Antibody Fv substitutions against a Ferrovibrio response regulator

Target, the Ferrovibrio response regulator (residues unprefixed): MARILVIDDNPEFREILRAHLEATGHHTVLASNGEEGLAALERGDLDMVLTDILMPRRDGVEVLRETKRRWPGLPVIAISGGGWIKATELLGMAERLGADQVLQKPVRRDALIKAVDEALQANLKKQA

Starting Fv (heavy chain H:, light chain L:, each numbered sequentially): VH: QVQLVQSGAEVKKPGASVKVSCKASGYIGLFAHIHWVRQAPGQGLEWMGRIEFVDGVTKYAPRLQDRVTMTRDTSTSTVYMELSSLRSEDTAVYYCARSWLRGSGMRYWGQGTTVTVSS VL: DVVMTQSPLSLPVTLGQPASISCKSSQSLLDDDGRTLLNWFQQRPGQSPRRLIYEVSNRSSGVPDRFSGSGSGTDFTLKISRVEAEDVGVYYCMQNLQSPYTFGQGTRLEIK

All structures and binding effects here come from computation, not measurement.

1. True or false: H:R98→A in CDR-H3 would boost the binder's affinity for the target. Prediction: False; computed affinity drops sharply, and the starting design remains the current lead. The arginine hydrogen-bonds to the backbone of G44 in a target loop, which alanine's methyl group cannot do. The variant has no reliable modelled placement, so blaming the missing bond is an inference.

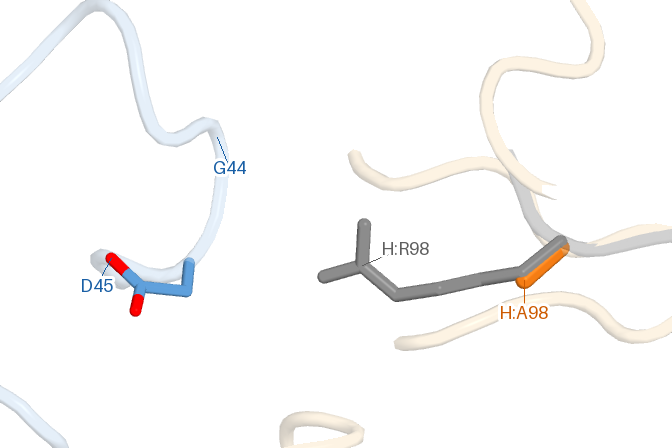
H:R98→A laid onto the earlier pose, with the old side chain gray, the new one orange and target residues G44 and D45 blue. Each close-up shows one of several predicted models, with close polar atoms joined by dashes; the text follows the consensus of the predictions, so the two can differ.

2. Does the CDR-H3 variant H:W100→L gain or lose affinity compared with the current lead? Prediction: It loses a great deal, and the substitution is dropped. Tryptophan lies against target L41, G44, L46, W71 and L74 and hydrogen-bonds to the L46 backbone. How the variant sits is uncertain, but leucine, although hydrophobic, is probably too small to cover this patch and has no side-chain hydrogen-bond donor.

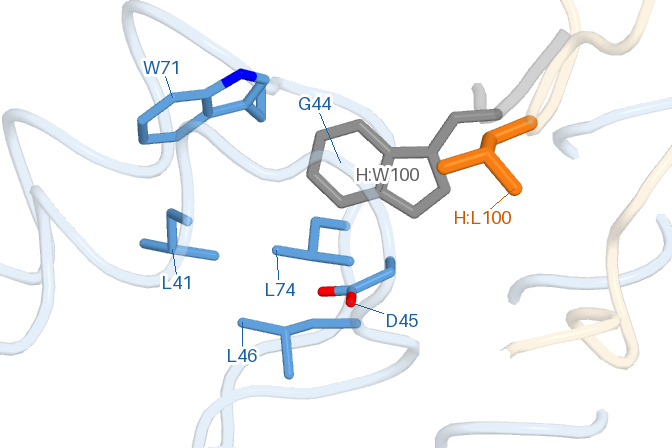
H:W100→L overlaid on the earlier pose, beside target L41, L46, W71 and L74.

3. Should you expect H:F31→I in CDR-H1 to boost binding? Prediction: No, expect a decline; phenylalanine stays. Its ring touches target D47 and P75 as well as L120, N123, L124 and Q127 of the C-terminal helix. Isoleucine keeps the nonpolar character but not the broad, flat shape, which may be what spans these residues. The variant's own contacts cannot be assigned with confidence.

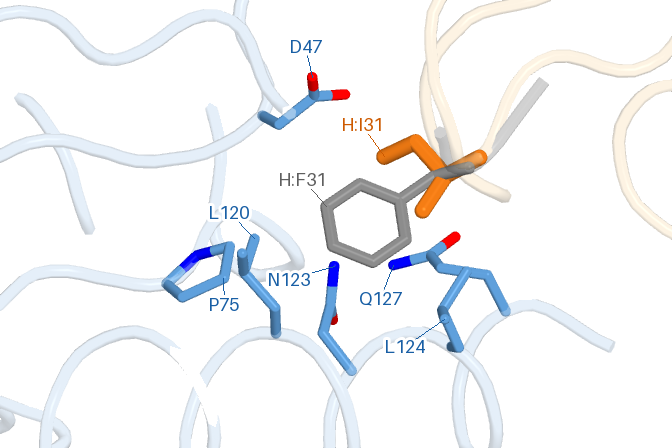
H:F31→I among target D47, P75, L120 and L124.

4. True or false: H:F31→T would raise affinity for the target. Prediction: False; modelled affinity falls steeply, and the current lead stands. Threonine puts a small, partly polar side chain where the ring bridges the target's loops and helix. No dependable structure emerges, but the two results at this position suggest that a compact, branched side chain cannot replace the aromatic surface.

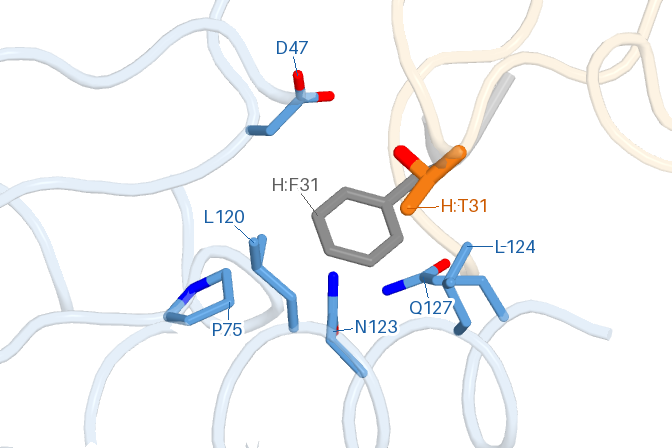
H:F31→T with target P75, L120, N123 and Q127.

5. Does H:L101→S in CDR-H3 gain or lose affinity relative to the current lead? Prediction: It loses heavily, so leucine is retained. H:L101 rests on target W71 and L74, two of the hydrophobic residues that H:W100 also covers. Short, polar serine would presumably leave part of that surface uncovered, although the variant's binding geometry is unresolved.

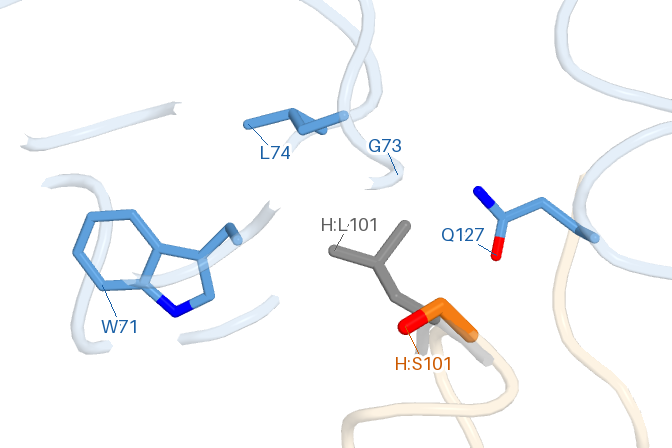
H:L101→S superimposed on the earlier pose, near target W71 and L74.

6. Should you expect H:Y27→E in CDR-H1 to strengthen binding? Prediction: No, expect a large decline; tyrosine stays. It lies against target R3 and D47 and hydrogen-bonds to both D47 and the M1 backbone. Glutamate might seem a partner for R3, but it removes the ring and brings a negative charge toward D47. Either could hurt, and there is no trustworthy pose to decide between them.

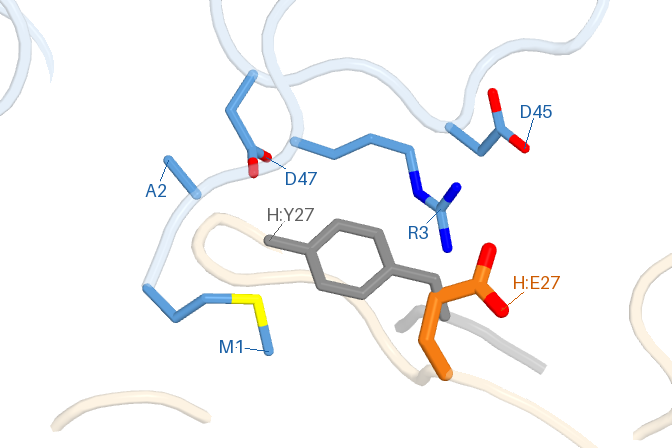
H:Y27→E laid onto the earlier pose, with target M1, R3 and D47.

7. True or false: H:Y27→M in CDR-H1 together with H:Y108→W in CDR-H3 would boost affinity. Prediction: False; computed affinity goes far down, and neither is kept. Both substitutions remove a tyrosine hydroxyl, putting at risk the hydrogen bonds from H:Y27 to target M1 and D47 and from H:Y108 to the target R43 backbone. With two changes and an uncertain complex, the loss cannot be apportioned.

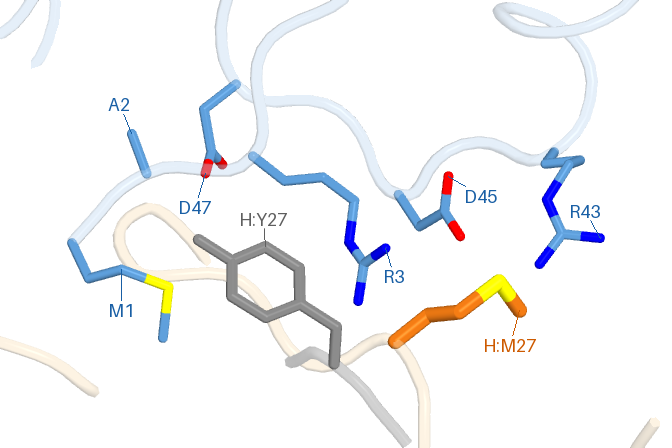
H:Y27→M overlaid on the earlier pose, near target M1, R3 and D47.

8. Does the CDR-H1 variant H:H33→I gain or lose affinity? Prediction: It loses affinity, and histidine remains. H:H33 only grazes target Q127, and the variant cannot be placed reliably, so the contacts do not explain the result. Histidine may help shape its loop or offer a polar group that isoleucine lacks.

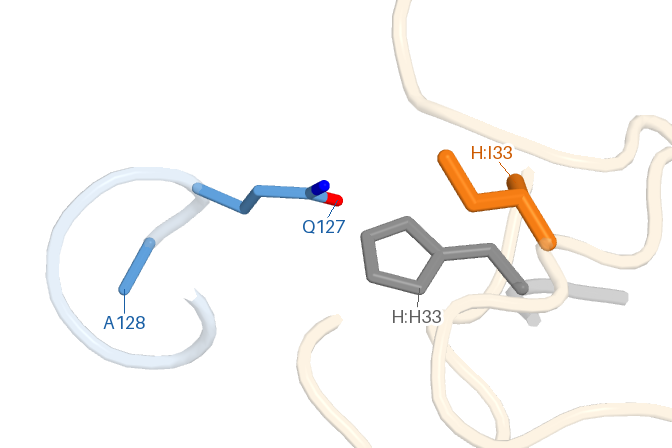
H:H33→I beside target Q127 and A128.

9. Should you expect L:D33→Y in CDR-L1 to boost binding? Prediction: Yes, a boost is likely, and this variant becomes the current lead. Aspartate has no consistent contact with the target, whereas tyrosine settles against target P72, a loop residue that L:R35 also touches. Aromatic rings pack well against proline, which plausibly accounts for the gain. It comes even though H:Y108 loses its hydrogen bond to the target R43 backbone.

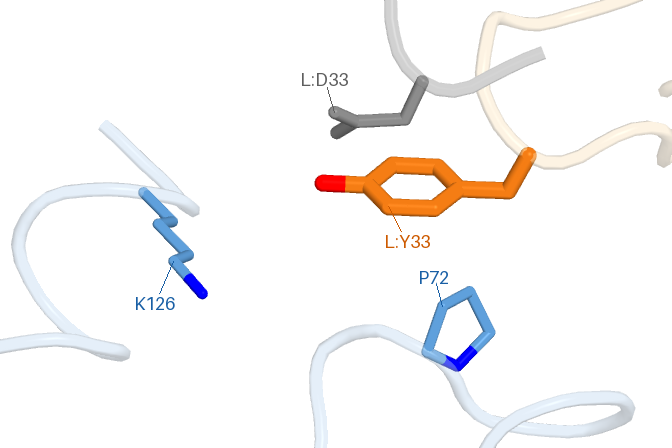
L:D33→Y with target P72 and K126.

10. True or false: H:E52→L in CDR-H2 would increase affinity. Prediction: True, modelled affinity goes up, and the substitution joins the current lead. Glutamate merely brushes target Q127 and A128, while leucine packs against L124 and Q127. A nonpolar side chain probably suits L124 better than a carboxylate, which is costly to remove from water. Neighbours may contribute too: H:H33 now contacts Q127 and hydrogen-bonds to its backbone, and H:R102 gains a bond to the A128 backbone.

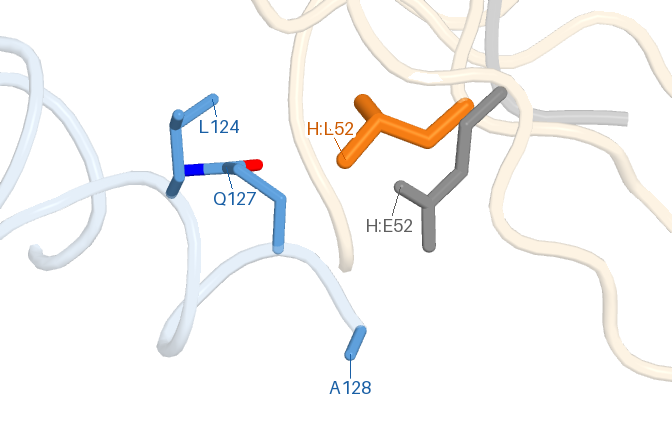
H:E52→L next to target L124, Q127 and A128.

11. Does H:L30→G in CDR-H1 gain or lose affinity compared with the current lead? Prediction: It loses by a wide margin and is set aside. Glycine preserves the backbone hydrogen bond to target D47 but gives up leucine's packing against A2, D47 and L120. A new hydrogen bond from L:Y54 to target E42 does not compensate. The side chain's bulk therefore seems important, and glycine may also loosen the loop.

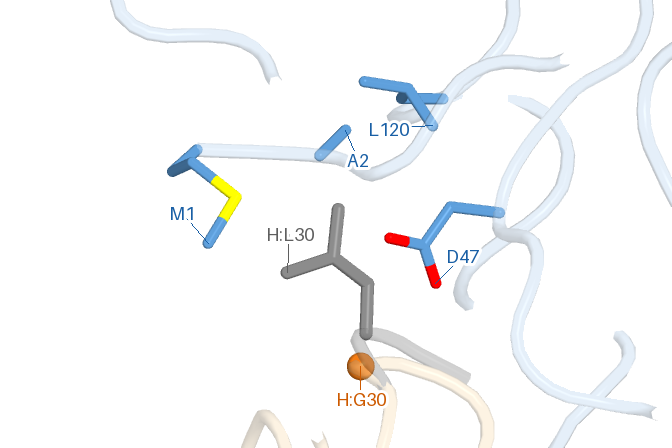
H:L30→G with target A2, D47 and L120.

12. Should you expect H:F31→N in CDR-H1 to improve binding? Prediction: No, expect a decline; the current lead is unchanged. Asparagine hydrogen-bonds to target N123 and still touches Q127, but the ring's contacts with D47, P75, L120 and L124 disappear. As with isoleucine and threonine, the likely problem is lost aromatic surface, which a new polar bond does not repay.

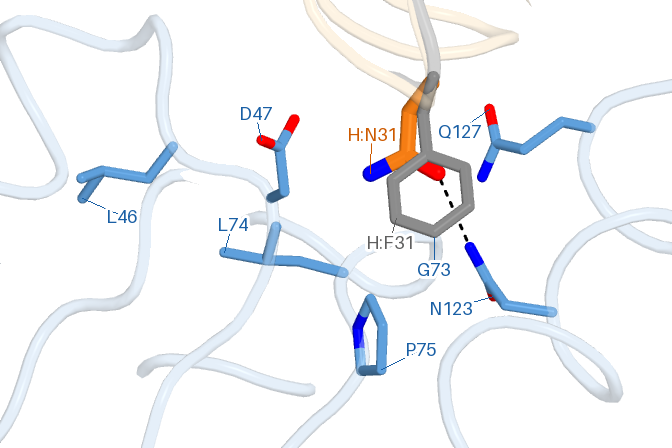
H:F31→N among target D47, P75, N123 and Q127.

13. True or false: H:R102→K in CDR-H3 would boost affinity. Prediction: False; computed affinity stays about level, and lysine is not adopted. Like arginine, it packs against target Q127, bonds to it through its own backbone, and hydrogen-bonds to the A128 backbone. Elsewhere, H:R107 gains a bond to the target E42 backbone while H:Y27 loses packing against target M1. The two long, basic side chains appear interchangeable here.

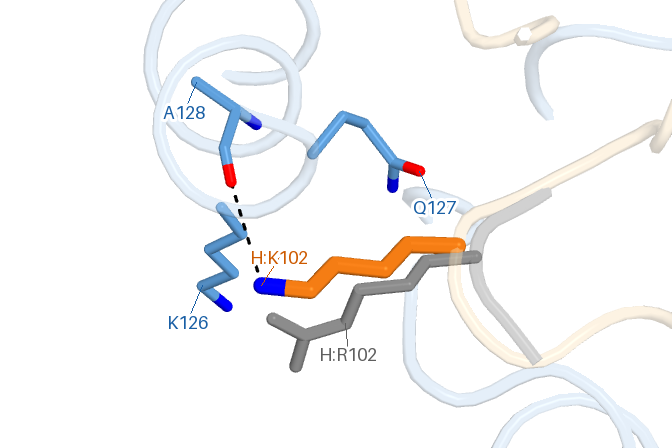
H:R102→K beside target K126, Q127 and A128.

14. Does combining H:F31→Q in CDR-H1 with L:E55→W in CDR-L2 gain or lose affinity? Prediction: It loses a great deal, and both are discarded. Glutamine hydrogen-bonds to the target D47 backbone but retains only Q127 of the ring's packing partners. Tryptophan lies against target R70 and W71, where glutamate scarcely reached R70. Meanwhile, H:R98 trades its G44 bond for a salt bridge with target D45, and H:W100 gains contact with D45 but loses L41. The other H:F31 variants point to the missing ring as the cause, though the effect of L:E55→W alone is unknown.

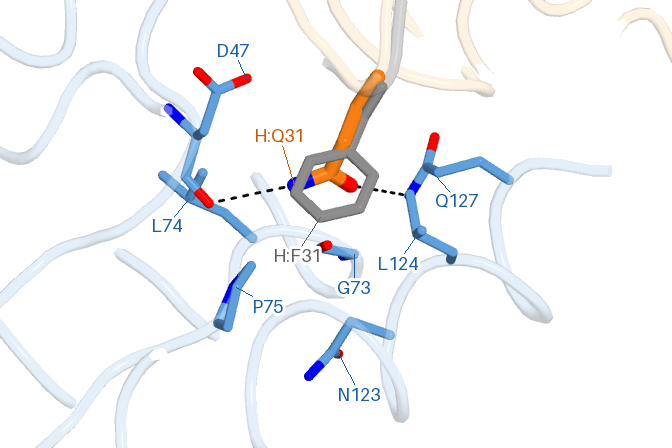
H:F31→Q with target D47, P75, L124 and Q127.

15. Should you expect H:D55→L in CDR-H2 plus H:R102→L in CDR-H3 to boost binding? Prediction: Yes, expect a gain; both enter the current lead. H:D55 has no lasting target contact, but H:L55 reaches target L124. H:L102 keeps the packing and backbone hydrogen bond with target Q127 while giving up the bond to A128, which H:L52 now packs against. More nonpolar coverage of the helix end is a reasonable explanation, but neither substitution can be credited separately.

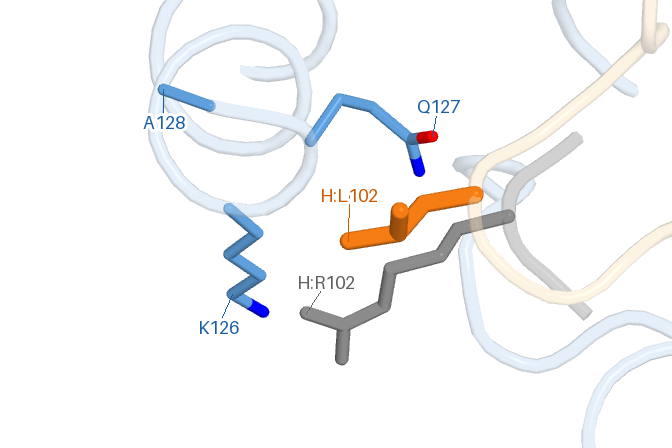
H:R102→L near target K126, Q127 and A128.

16. True or false: H:G29→H in CDR-H1 with H:R50→K in CDR-H2 would raise affinity. Prediction: False; modelled affinity goes down, and the pair is not kept. Glycine hardly meets target D47, whereas histidine rests against D45. Nearby, H:Y27 gains a hydrogen bond to the target R3 backbone but loses packing against D47, and H:F31 loses target L120. Neither H:R50 nor H:K50 engages the target consistently. Histidine may disturb CDR-H1, or lysine may act indirectly; this trial cannot separate the two.

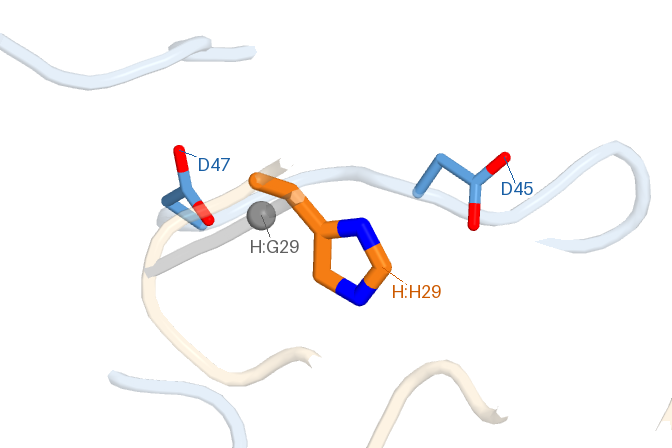
H:G29→H beside target D45 and D47.

17. Does the CDR-H3 variant H:Y108→H gain or lose affinity? Prediction: Neither; computed affinity is roughly conserved, and the current lead keeps tyrosine. H:Y108 only skims target D45 in this design, and histidine makes no stable contact, so there is apparently little to lose in the exchange.

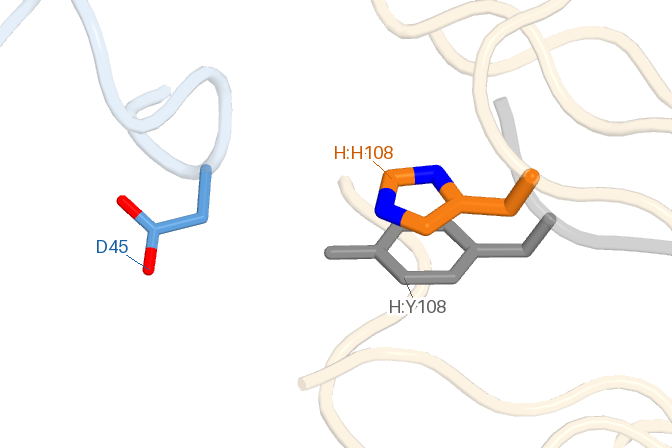
H:Y108→H with target D45.

The best design overall carries L:D33→Y, H:E52→L, H:D55→L and H:R102→L. It is predicted to bind far better than the start, with a confidently modelled interface.

Its sequence: VH: QVQLVQSGAEVKKPGASVKVSCKASGYIGLFAHIHWVRQAPGQGLEWMGRILFVLGVTKYAPRLQDRVTMTRDTSTSTVYMELSSLRSEDTAVYYCARSWLLGSGMRYWGQGTTVTVSS VL: DVVMTQSPLSLPVTLGQPASISCKSSQSLLDDYGRTLLNWFQQRPGQSPRRLIYEVSNRSSGVPDRFSGSGSGTDFTLKISRVEAEDVGVYYCMQNLQSPYTFGQGTRLEIK

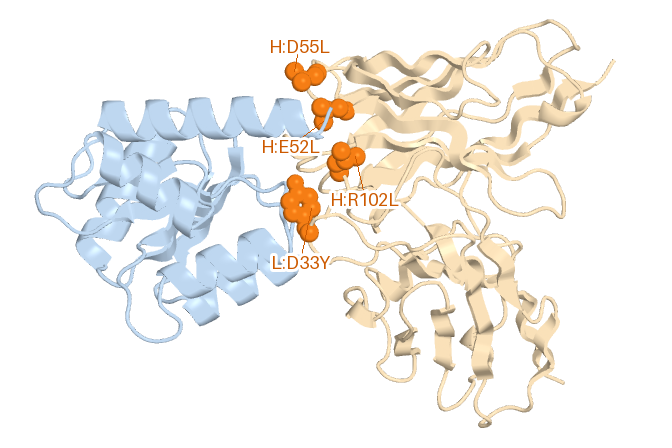
The whole final complex, with the target pale blue, the binder pale orange and the side chains that differ from the start as orange spheres.

Against this target, the predictions favor a core of large aromatic and hydrophobic side chains. H:W100 and H:L101 cover target W71 and L74, while H:L30 and H:F31 span from D47 to the C-terminal helix. Beside them, they favor polar partners for the target's G44 to D47 loop: tyrosine at H:27, which both packs and hydrogen-bonds, and arginine at H:98, which forms a salt bridge with D45 in the final model. At H:33, where histidine bonds to the target Q127 backbone, it is preferred over isoleucine.

Around that core, the predictions favor replacing acidic residues that make little contact with side chains that pack: tyrosine at L:33 against target P72, leucine at H:52 against L124 and Q127, and leucines at H:55 and H:102, tested only as a pair. Lysine at H:102 and histidine at H:108 are tolerated. The changes to avoid are shrinking the core side chains, trading their packing for an isolated hydrogen bond, and putting an acid at H:27 beside target D47.